Researcher: The target is arsenate reductase from Pseudomonadota, with this sequence: MSAAAAPEATQTVTIWHNPACGTSRKVLAAIRAAGVEPVVVEYLKTPPSAAEIRAACARMGISPRSLLRRKAPEFAIQELDDPGLPAKVAVEAMVKTPALIERPVVLAPGGARLCRPPELVAEIVPGAVVKPG

The starting design is an 86-residue minibinder: SLSPAGRRRAQQRALIRRLRQITRQMLAQAGKHRRIRRKVRRFLRRMIRKVRQGVPRAVIMQKLKRFHAAFKRDMARAGIHDPNRD

Computed backbone of the complex, before any changes:
């Protein structure tokens, strides 16, 4: 096994990124510092489809409800705080209102994570260590 | 269990809590922009009054949706490019 095999395993890394979000910036920087140039999806401009959201949640092992951004005003406005919220409704809300997507989502050959806190990126992108402070 | 009047008051308090939550989030997004913040606070006061007067929840939520749309336009006009911050 060569060093190329490990970098190759992380070469197809995608981040659902918001440049205005400090957590999202920290994660992107950690991925790059590990020598990986990810596919950067600015999900507010180029929203993921329903299928992409479902696939990401399945890979992360979370319900779509768990991907909803609770701090977005739209969360309370659309009354998405129902504990019994159907997965279909959560997905449709995120498609209609991308501001409801919690971030950053990182998709890598090693796995998928909602990197909140940002240190979780190290679990799926080798060497992507987020420094304290 | 709560009386009919007690249930009504509890429902009103819950709606006011939701309005306060939403407007806190909007104020956080507006940051230091005094004019936008003043509009949000004035809107909250007006909605609390309407809730206490018994205006139906659906009407309150509709007014909130319209105000939030206007708020987003005000934010964009003020050059606050991404209210979806940490």

Modeller: Every structure and binding outcome here is a prediction from a modelled interface, not a measurement.

Researcher: The first round makes the binder edit P83N. What happens?

Modeller: It is predicted to be tolerated, with no real change. P83, in the binder's tail loop, has no steady contact with the target, and asparagine only brushes the target's N18, A20 and C21. The design keeps its proline.

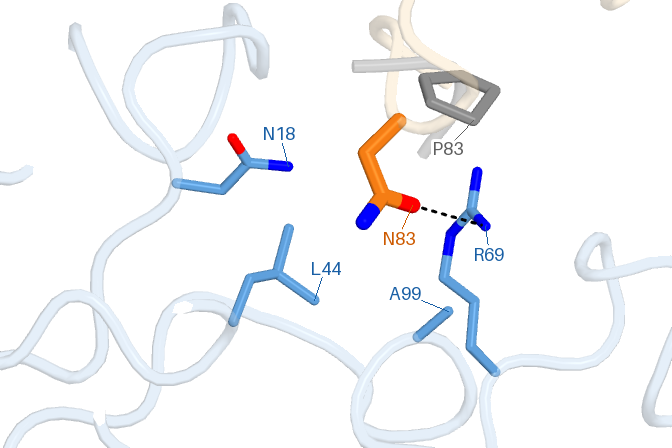
P83N near target N18, L44, R69 and A99, with the old side chain in gray, the new one in orange and target residues in blue. These views use one predicted model apiece and draw its polar contacts as dashes; some don't hold up in repeat predictions, and the text doesn't count them.

Researcher: What about D86R, at the end of that tail?

Modeller: The calculation disfavors it. The aspartate forms a salt bridge with the target's R116 and a hydrogen bond to the backbone of its T23. Arginine loses both and just grazes target K71, while binder M26 loses its contact with target P73. A long, positive side chain probably suits this already positive patch poorly. D86 stays.

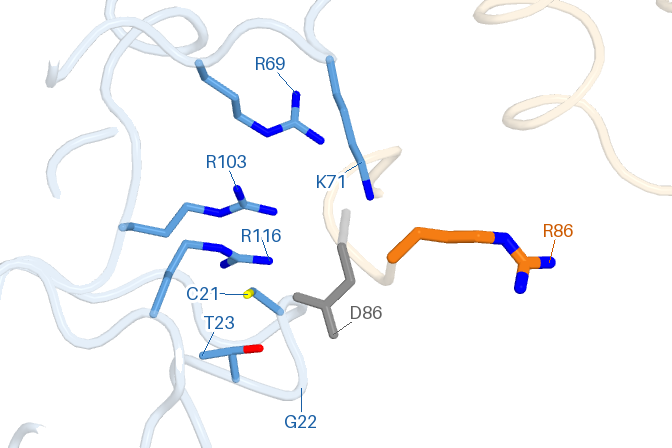
D86R with target C21, G22, T23, R69, K71, R103 and R116.

Researcher: And K63R, in the binder's third helix?

Modeller: It comes out about level in the prediction. Neither lysine nor arginine makes a lasting contact with the target, and the charge is unchanged, so the edit has little to act on. It isn't adopted.

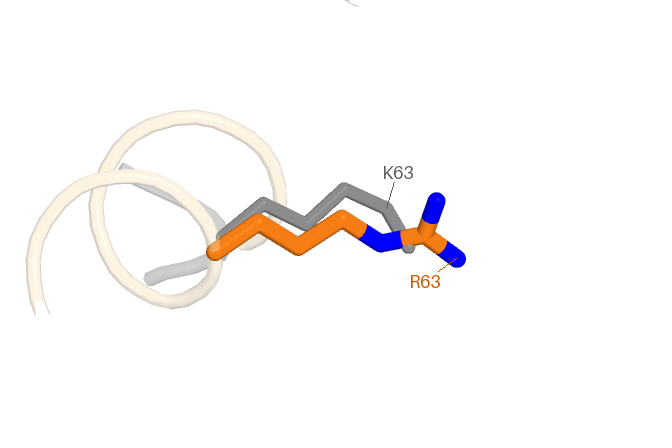
K63R, with no target residue close enough to be drawn.

Researcher: How does its neighbor fare with L64M?

Modeller: That edit is predicted to be advantageous, and the variant becomes the working design. Leucine rests against the target's I77, whereas methionine hardly reaches it, so direct contact doesn't explain the gain. Elsewhere, binder H68 gains contact with target P73, while binder M61 and N84 stop packing against target E79 and R69, respectively. The flexible, unbranched methionine may let the helix settle more comfortably.

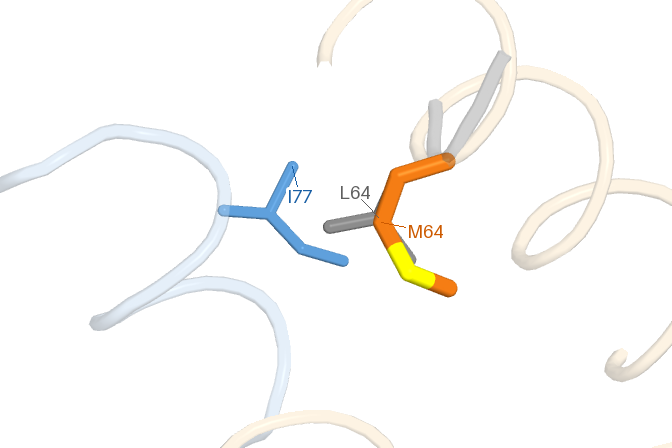
L64M beside target I77.

Researcher: With M64 in place, what does R85H do in the tail?

Modeller: Predicted binding is essentially unchanged. In the working design, R85 only skims the target's A20, R69 and R103, and histidine skims the latter two. Binder D86 picks up a salt bridge with target R116, but with no overall benefit. R85 remains.

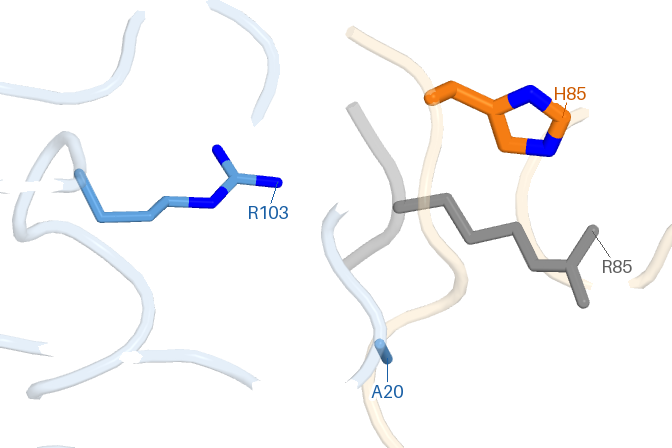
R85H with target A20 and R103.

Researcher: What about I22L, in the binder's first helix?

Modeller: It is predicted to be severely damaging. Isoleucine nestles against the target's A76 and I77, but with leucine no reliable bound arrangement emerges, so there are no new contacts to trust. The two residues are equally large and both hydrophobic, which suggests that shape matters here: isoleucine branches closer to the backbone. I22 is kept.

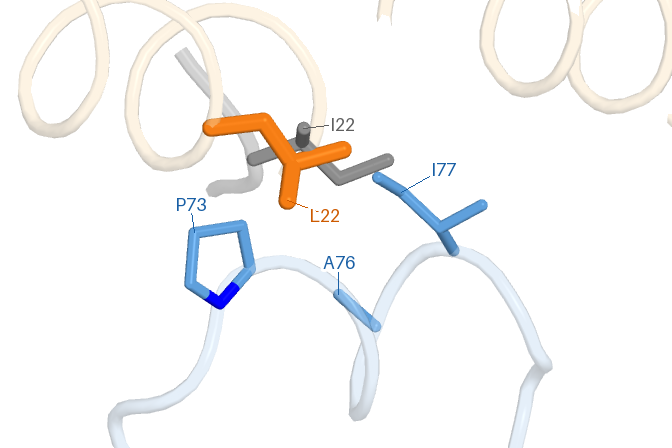
I22L with target P73, A76 and I77.

Researcher: How does H68K go, in the third helix?

Modeller: It comes out far behind in the prediction, and H68 stays. The histidine ring lies against the target's P73, E74 and I77, while the lysine variant cannot be placed on the target with confidence. Lysine might look like a good partner for E74, but a flexible charged chain probably can't replace a compact ring touching all those residues.

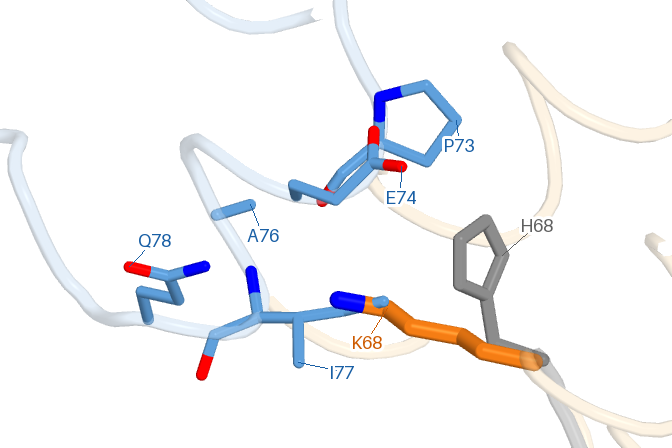
H68K, with the variant laid onto the earlier design's pose, near target P73, E74, A76, I77 and Q78.

Researcher: Back at binder position 22, what does I22F do?

Modeller: The calculation strongly disfavors it. Phenylalanine keeps the contacts with target A76 and I77 and adds P73. However, binder Q25 loses its contact with P73 and its hydrogen bond to the target's R70 backbone. Binder R18 gives up its hydrogen bond to the A76 backbone, though it now leans on A76 and pairs with target E79, which binder M61 also touches. The ring seems to displace its neighbors. Taken with the leucine result, this suggests a site fitted to isoleucine's shape, and I22 stays.

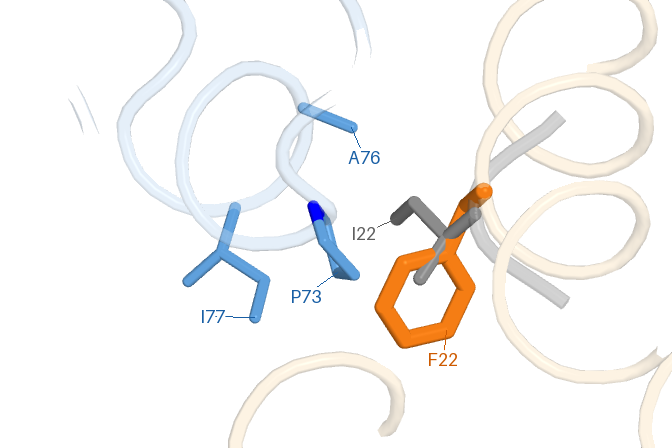
I22F with target P73, A76 and I77.

Researcher: And R18Y, one helical turn earlier?

Modeller: That variant is predicted to bind much more weakly. R18 hydrogen-bonds to the target's A76 backbone, lies against its E79 and forms a salt bridge with its D81. Tyrosine keeps the hydrogen bond and packs against A76, but loses both acidic partners. Binder Q25 also lets go of target R70 and K71, and binder M26 of target P73. A new hydrogen bond from binder D86 to the target's T23 backbone doesn't compensate. This acidic stretch appears to want a positive charge, so R18 is retained.

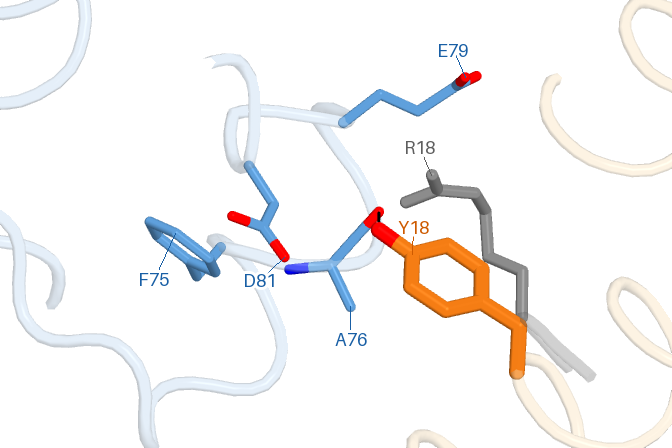
R18Y with target F75, A76, E79 and D81.

Researcher: What comes of Q25V, in the same helix?

Modeller: It is predicted to be damaging. Glutamine reaches the target's R70 backbone with a hydrogen bond and rests on its K71 and P73. Valine, short and nonpolar, keeps only P73. Although binder D82 gains a hydrogen bond to target N18, the lost reach and polar tip probably count for more. The working design keeps Q25.

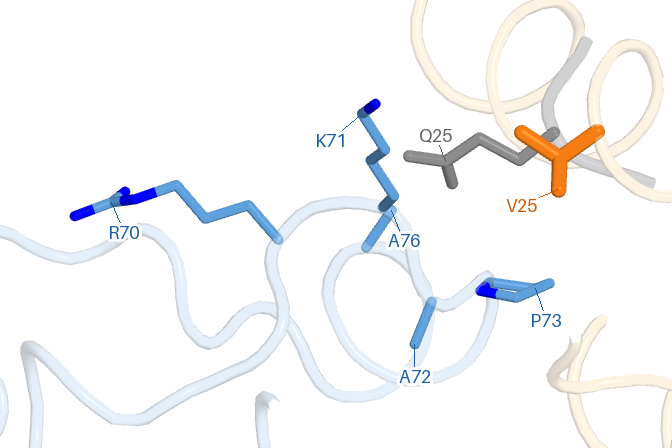
Q25V with target R70, K71, A72, P73 and A76.

Researcher: What does the prediction say about M64W?

Modeller: Tryptophan comes out behind. It presses on the target's I77, which methionine scarcely touches, but binder H68 loses its contact with target P73. Leucine showed the same pattern, so closer packing at position 64 may come at the expense of how H68 sits. M64 stays.

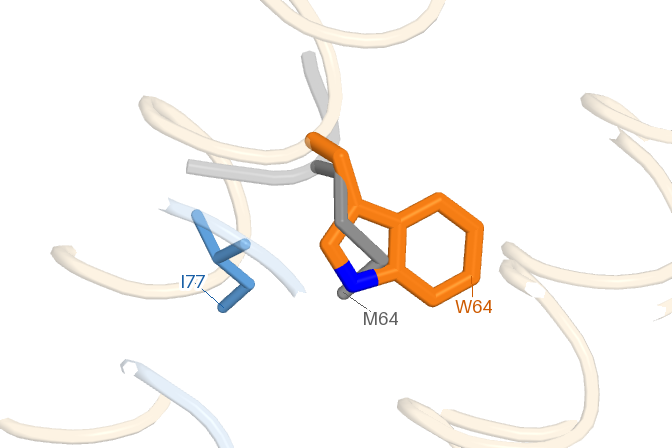
M64W beside target I77.

Researcher: And Q29N, further along the first helix?

Modeller: The edit is tolerated in the prediction, with no clear gain. Glutamine lies against the target's P73, and the shorter asparagine only grazes it. The binder's tail shifts too: N84 gains a backbone hydrogen bond to target N18, and D86 trades its backbone bond to target R116 for contacts with target C21 and T23. Close packing at position 29 seems dispensable, though the edit isn't carried forward.

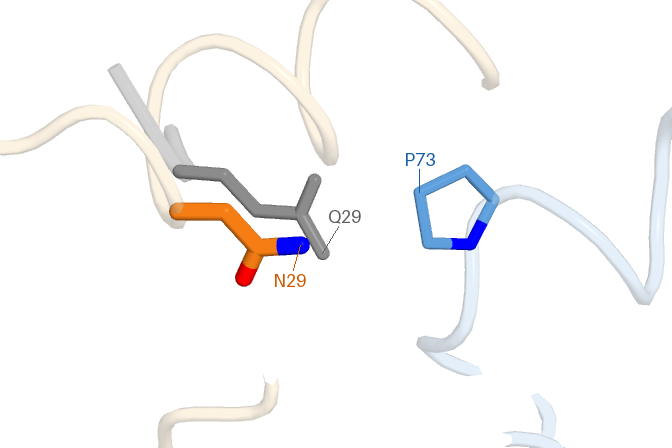
Q29N beside target P73.

Researcher: How does R85L fare in the tail?

Modeller: The calculation has no real preference. Arginine's glancing contacts with target A20, R69 and R103 give way to a hydrogen bond from the leucine's backbone to R69, while binder D86 loses its backbone bond to target R116. A backbone bond needs no particular side chain, which fits the indifference at this position. R85 stays.

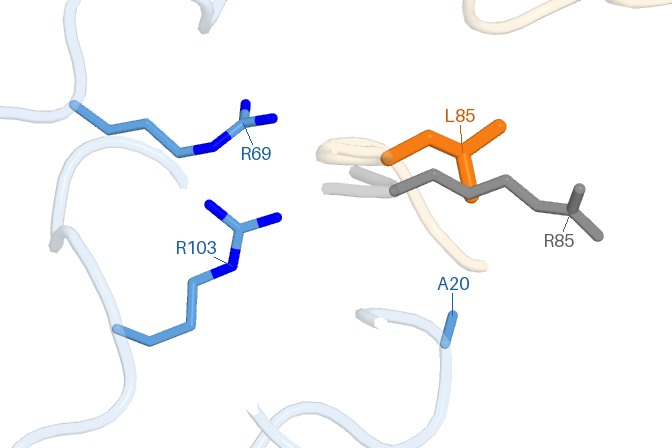
R85L with target A20, R69 and R103.

Researcher: What about K65V, in the third helix?

Modeller: The variant is predicted to bind more weakly. Lysine packs against the target's I77, presumably through the hydrocarbon part of its chain, and valine falls almost out of reach. Valine is also less suited to helices. Binder D86 gains a backbone hydrogen bond to target K71 and a salt bridge with target R116, but these don't rescue it, so K65 remains.

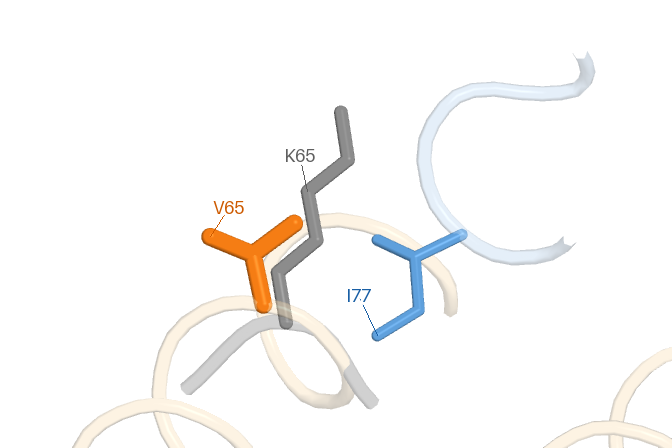
K65V beside target I77.

Researcher: And R57S, earlier in that helix?

Modeller: It is predicted to be highly damaging. R57 forms a salt bridge with the target's E79, while serine makes no steady contact. Binder R18 then pairs with E79 and abandons target D81, and binder Q25 loses its hydrogen bond to the target's R70 backbone. Binder D82 does gain a hydrogen bond to target N18. The switch by R18 suggests that each acid needs its own positive partner. R57 is kept.

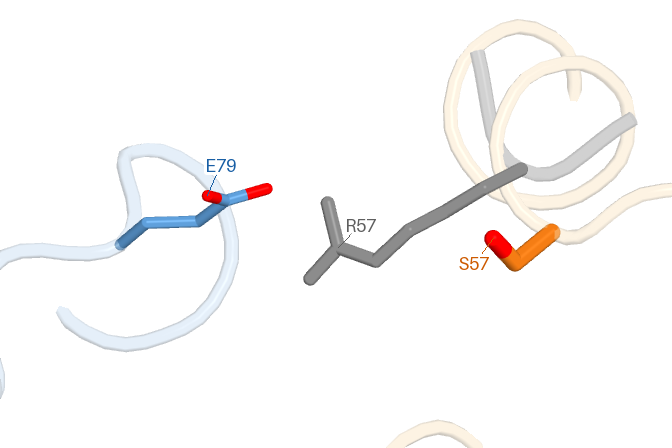
R57S beside target E79.

Researcher: What happens with Q21R, in the first helix?

Modeller: The calculation favors it, and it joins M64 in the working design. Glutamine rests on the target's A76, whereas the longer arginine reaches its F75. Binder D86 loses a backbone hydrogen bond to target R116. Lying against an aromatic residue may be what helps, and extra positive charge could suit the nearby target D81, although no salt bridge appears.

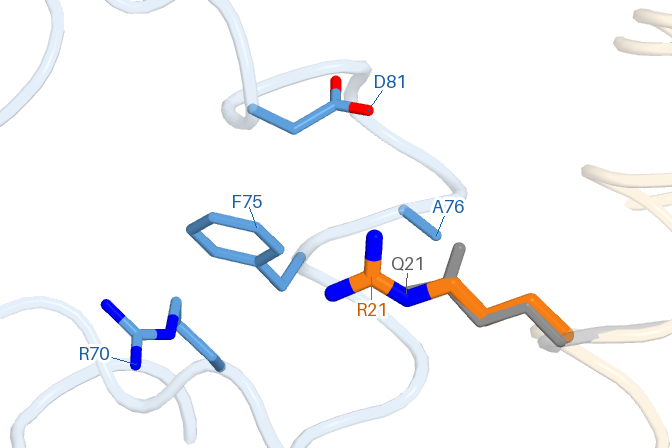
Q21R with target R70, F75, A76 and D81.

Researcher: With R21 in place, what does D86N do?

Modeller: Predicted binding is about the same. By now the aspartate only brushes the target's C21, G22, T23, K71 and R116. Asparagine instead makes backbone hydrogen bonds to target R69 and R103. The negative charge thus looks dispensable in this design, even though a long, positive arginine was disfavored earlier. D86 stays.

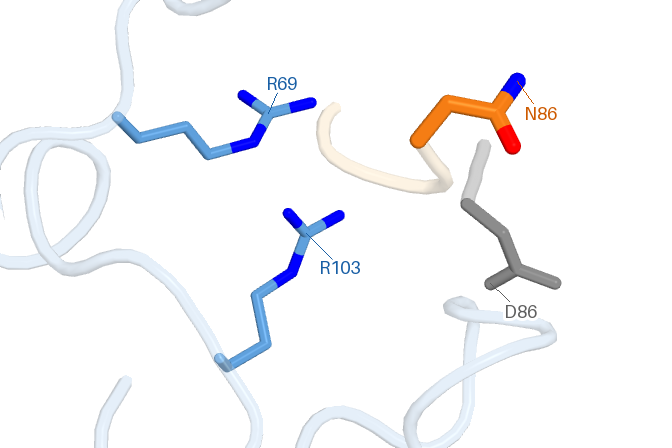
D86N, with the old binder laid onto the new pose, near target R69 and R103.

Researcher: And R85H, made on this working design?

Modeller: It is again predicted to be tolerated, without improvement. Arginine makes only a faint contact with target R103, and histidine an equally faint one with target R69. Neither side chain seems to contribute much, and R85 remains.

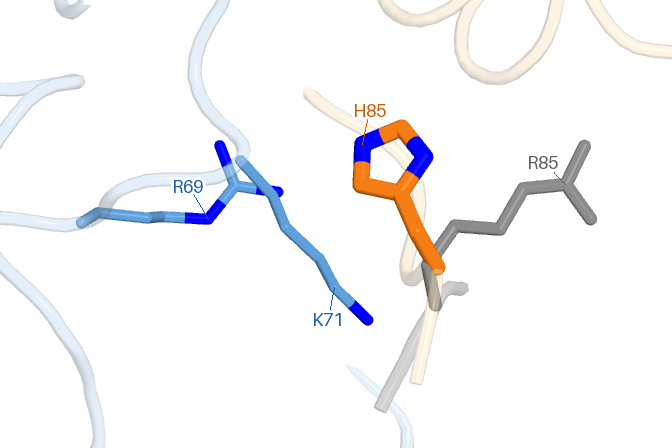
R85H with target R69 and K71.

Researcher: What about K72L, in the third helix?

Modeller: It comes out level in the prediction and isn't adopted. Lysine forms a salt bridge with the target's E74, which leucine hardly touches. The contacts don't explain why that loss costs so little, though a salt bridge exposed to water often adds little stability.

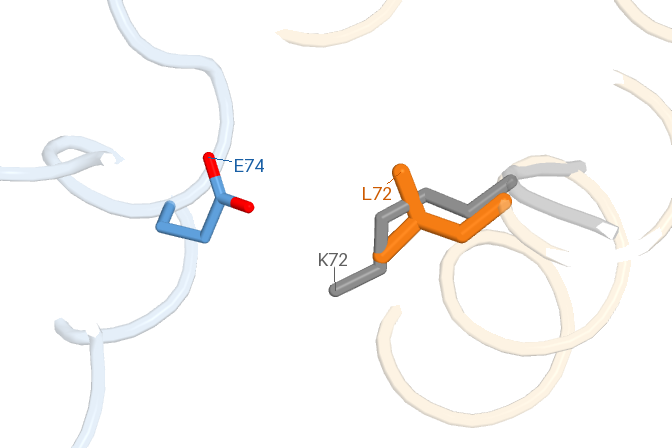
K72L beside target E74.

Researcher: Which design is best overall?

Modeller: The one carrying L64M and Q21R. It is predicted to bind far more tightly than the starting design, with a confidently modelled interface. Its sequence is: SLSPAGRRRAQQRALIRRLRRITRQMLAQAGKHRRIRRKVRRFLRRMIRKVRQGVPRAVIMQKMKRFHAAFKRDMARAGIHDPNRD

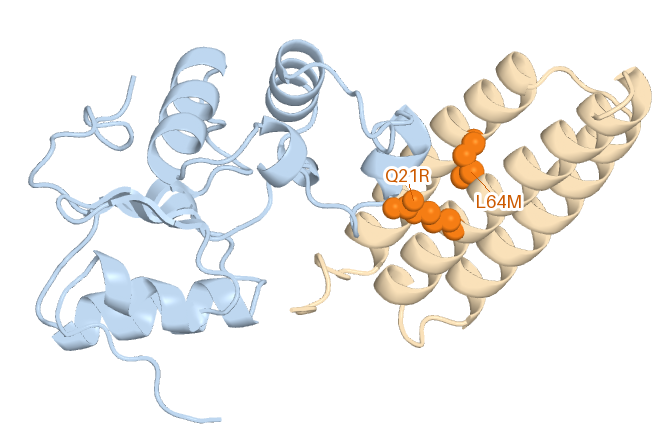
The whole final complex, with the target in pale blue, the binder in pale orange and the side chains that differ from the start as orange spheres.

Researcher: What does this target want from a binder?

Modeller: The predictions favor a close fit around the target's P73 to I77, made by the binder's first and third helices. On the binder, that means isoleucine at 22, histidine at 68, a long side chain such as lysine at 65, and glutamine at 25 to reach the target's R70 backbone. They favor arginines at binder positions 18 and 57 to pair with target D81 and E79, another at 21 against target F75, and flexible methionine at 64 over leucine or tryptophan.

Binder positions 29, 63, 72, 83 and 85 accept the substitutions tried, and 86 accepts asparagine. The tail's contacts shift readily and are a poor guide to the outcome. The predictions argue against reshaping or enlarging I22, replacing the H68 ring with lysine, shortening Q25 or K65, removing the charge of R18 or R57, and placing arginine at 86 beside the target's positive patch.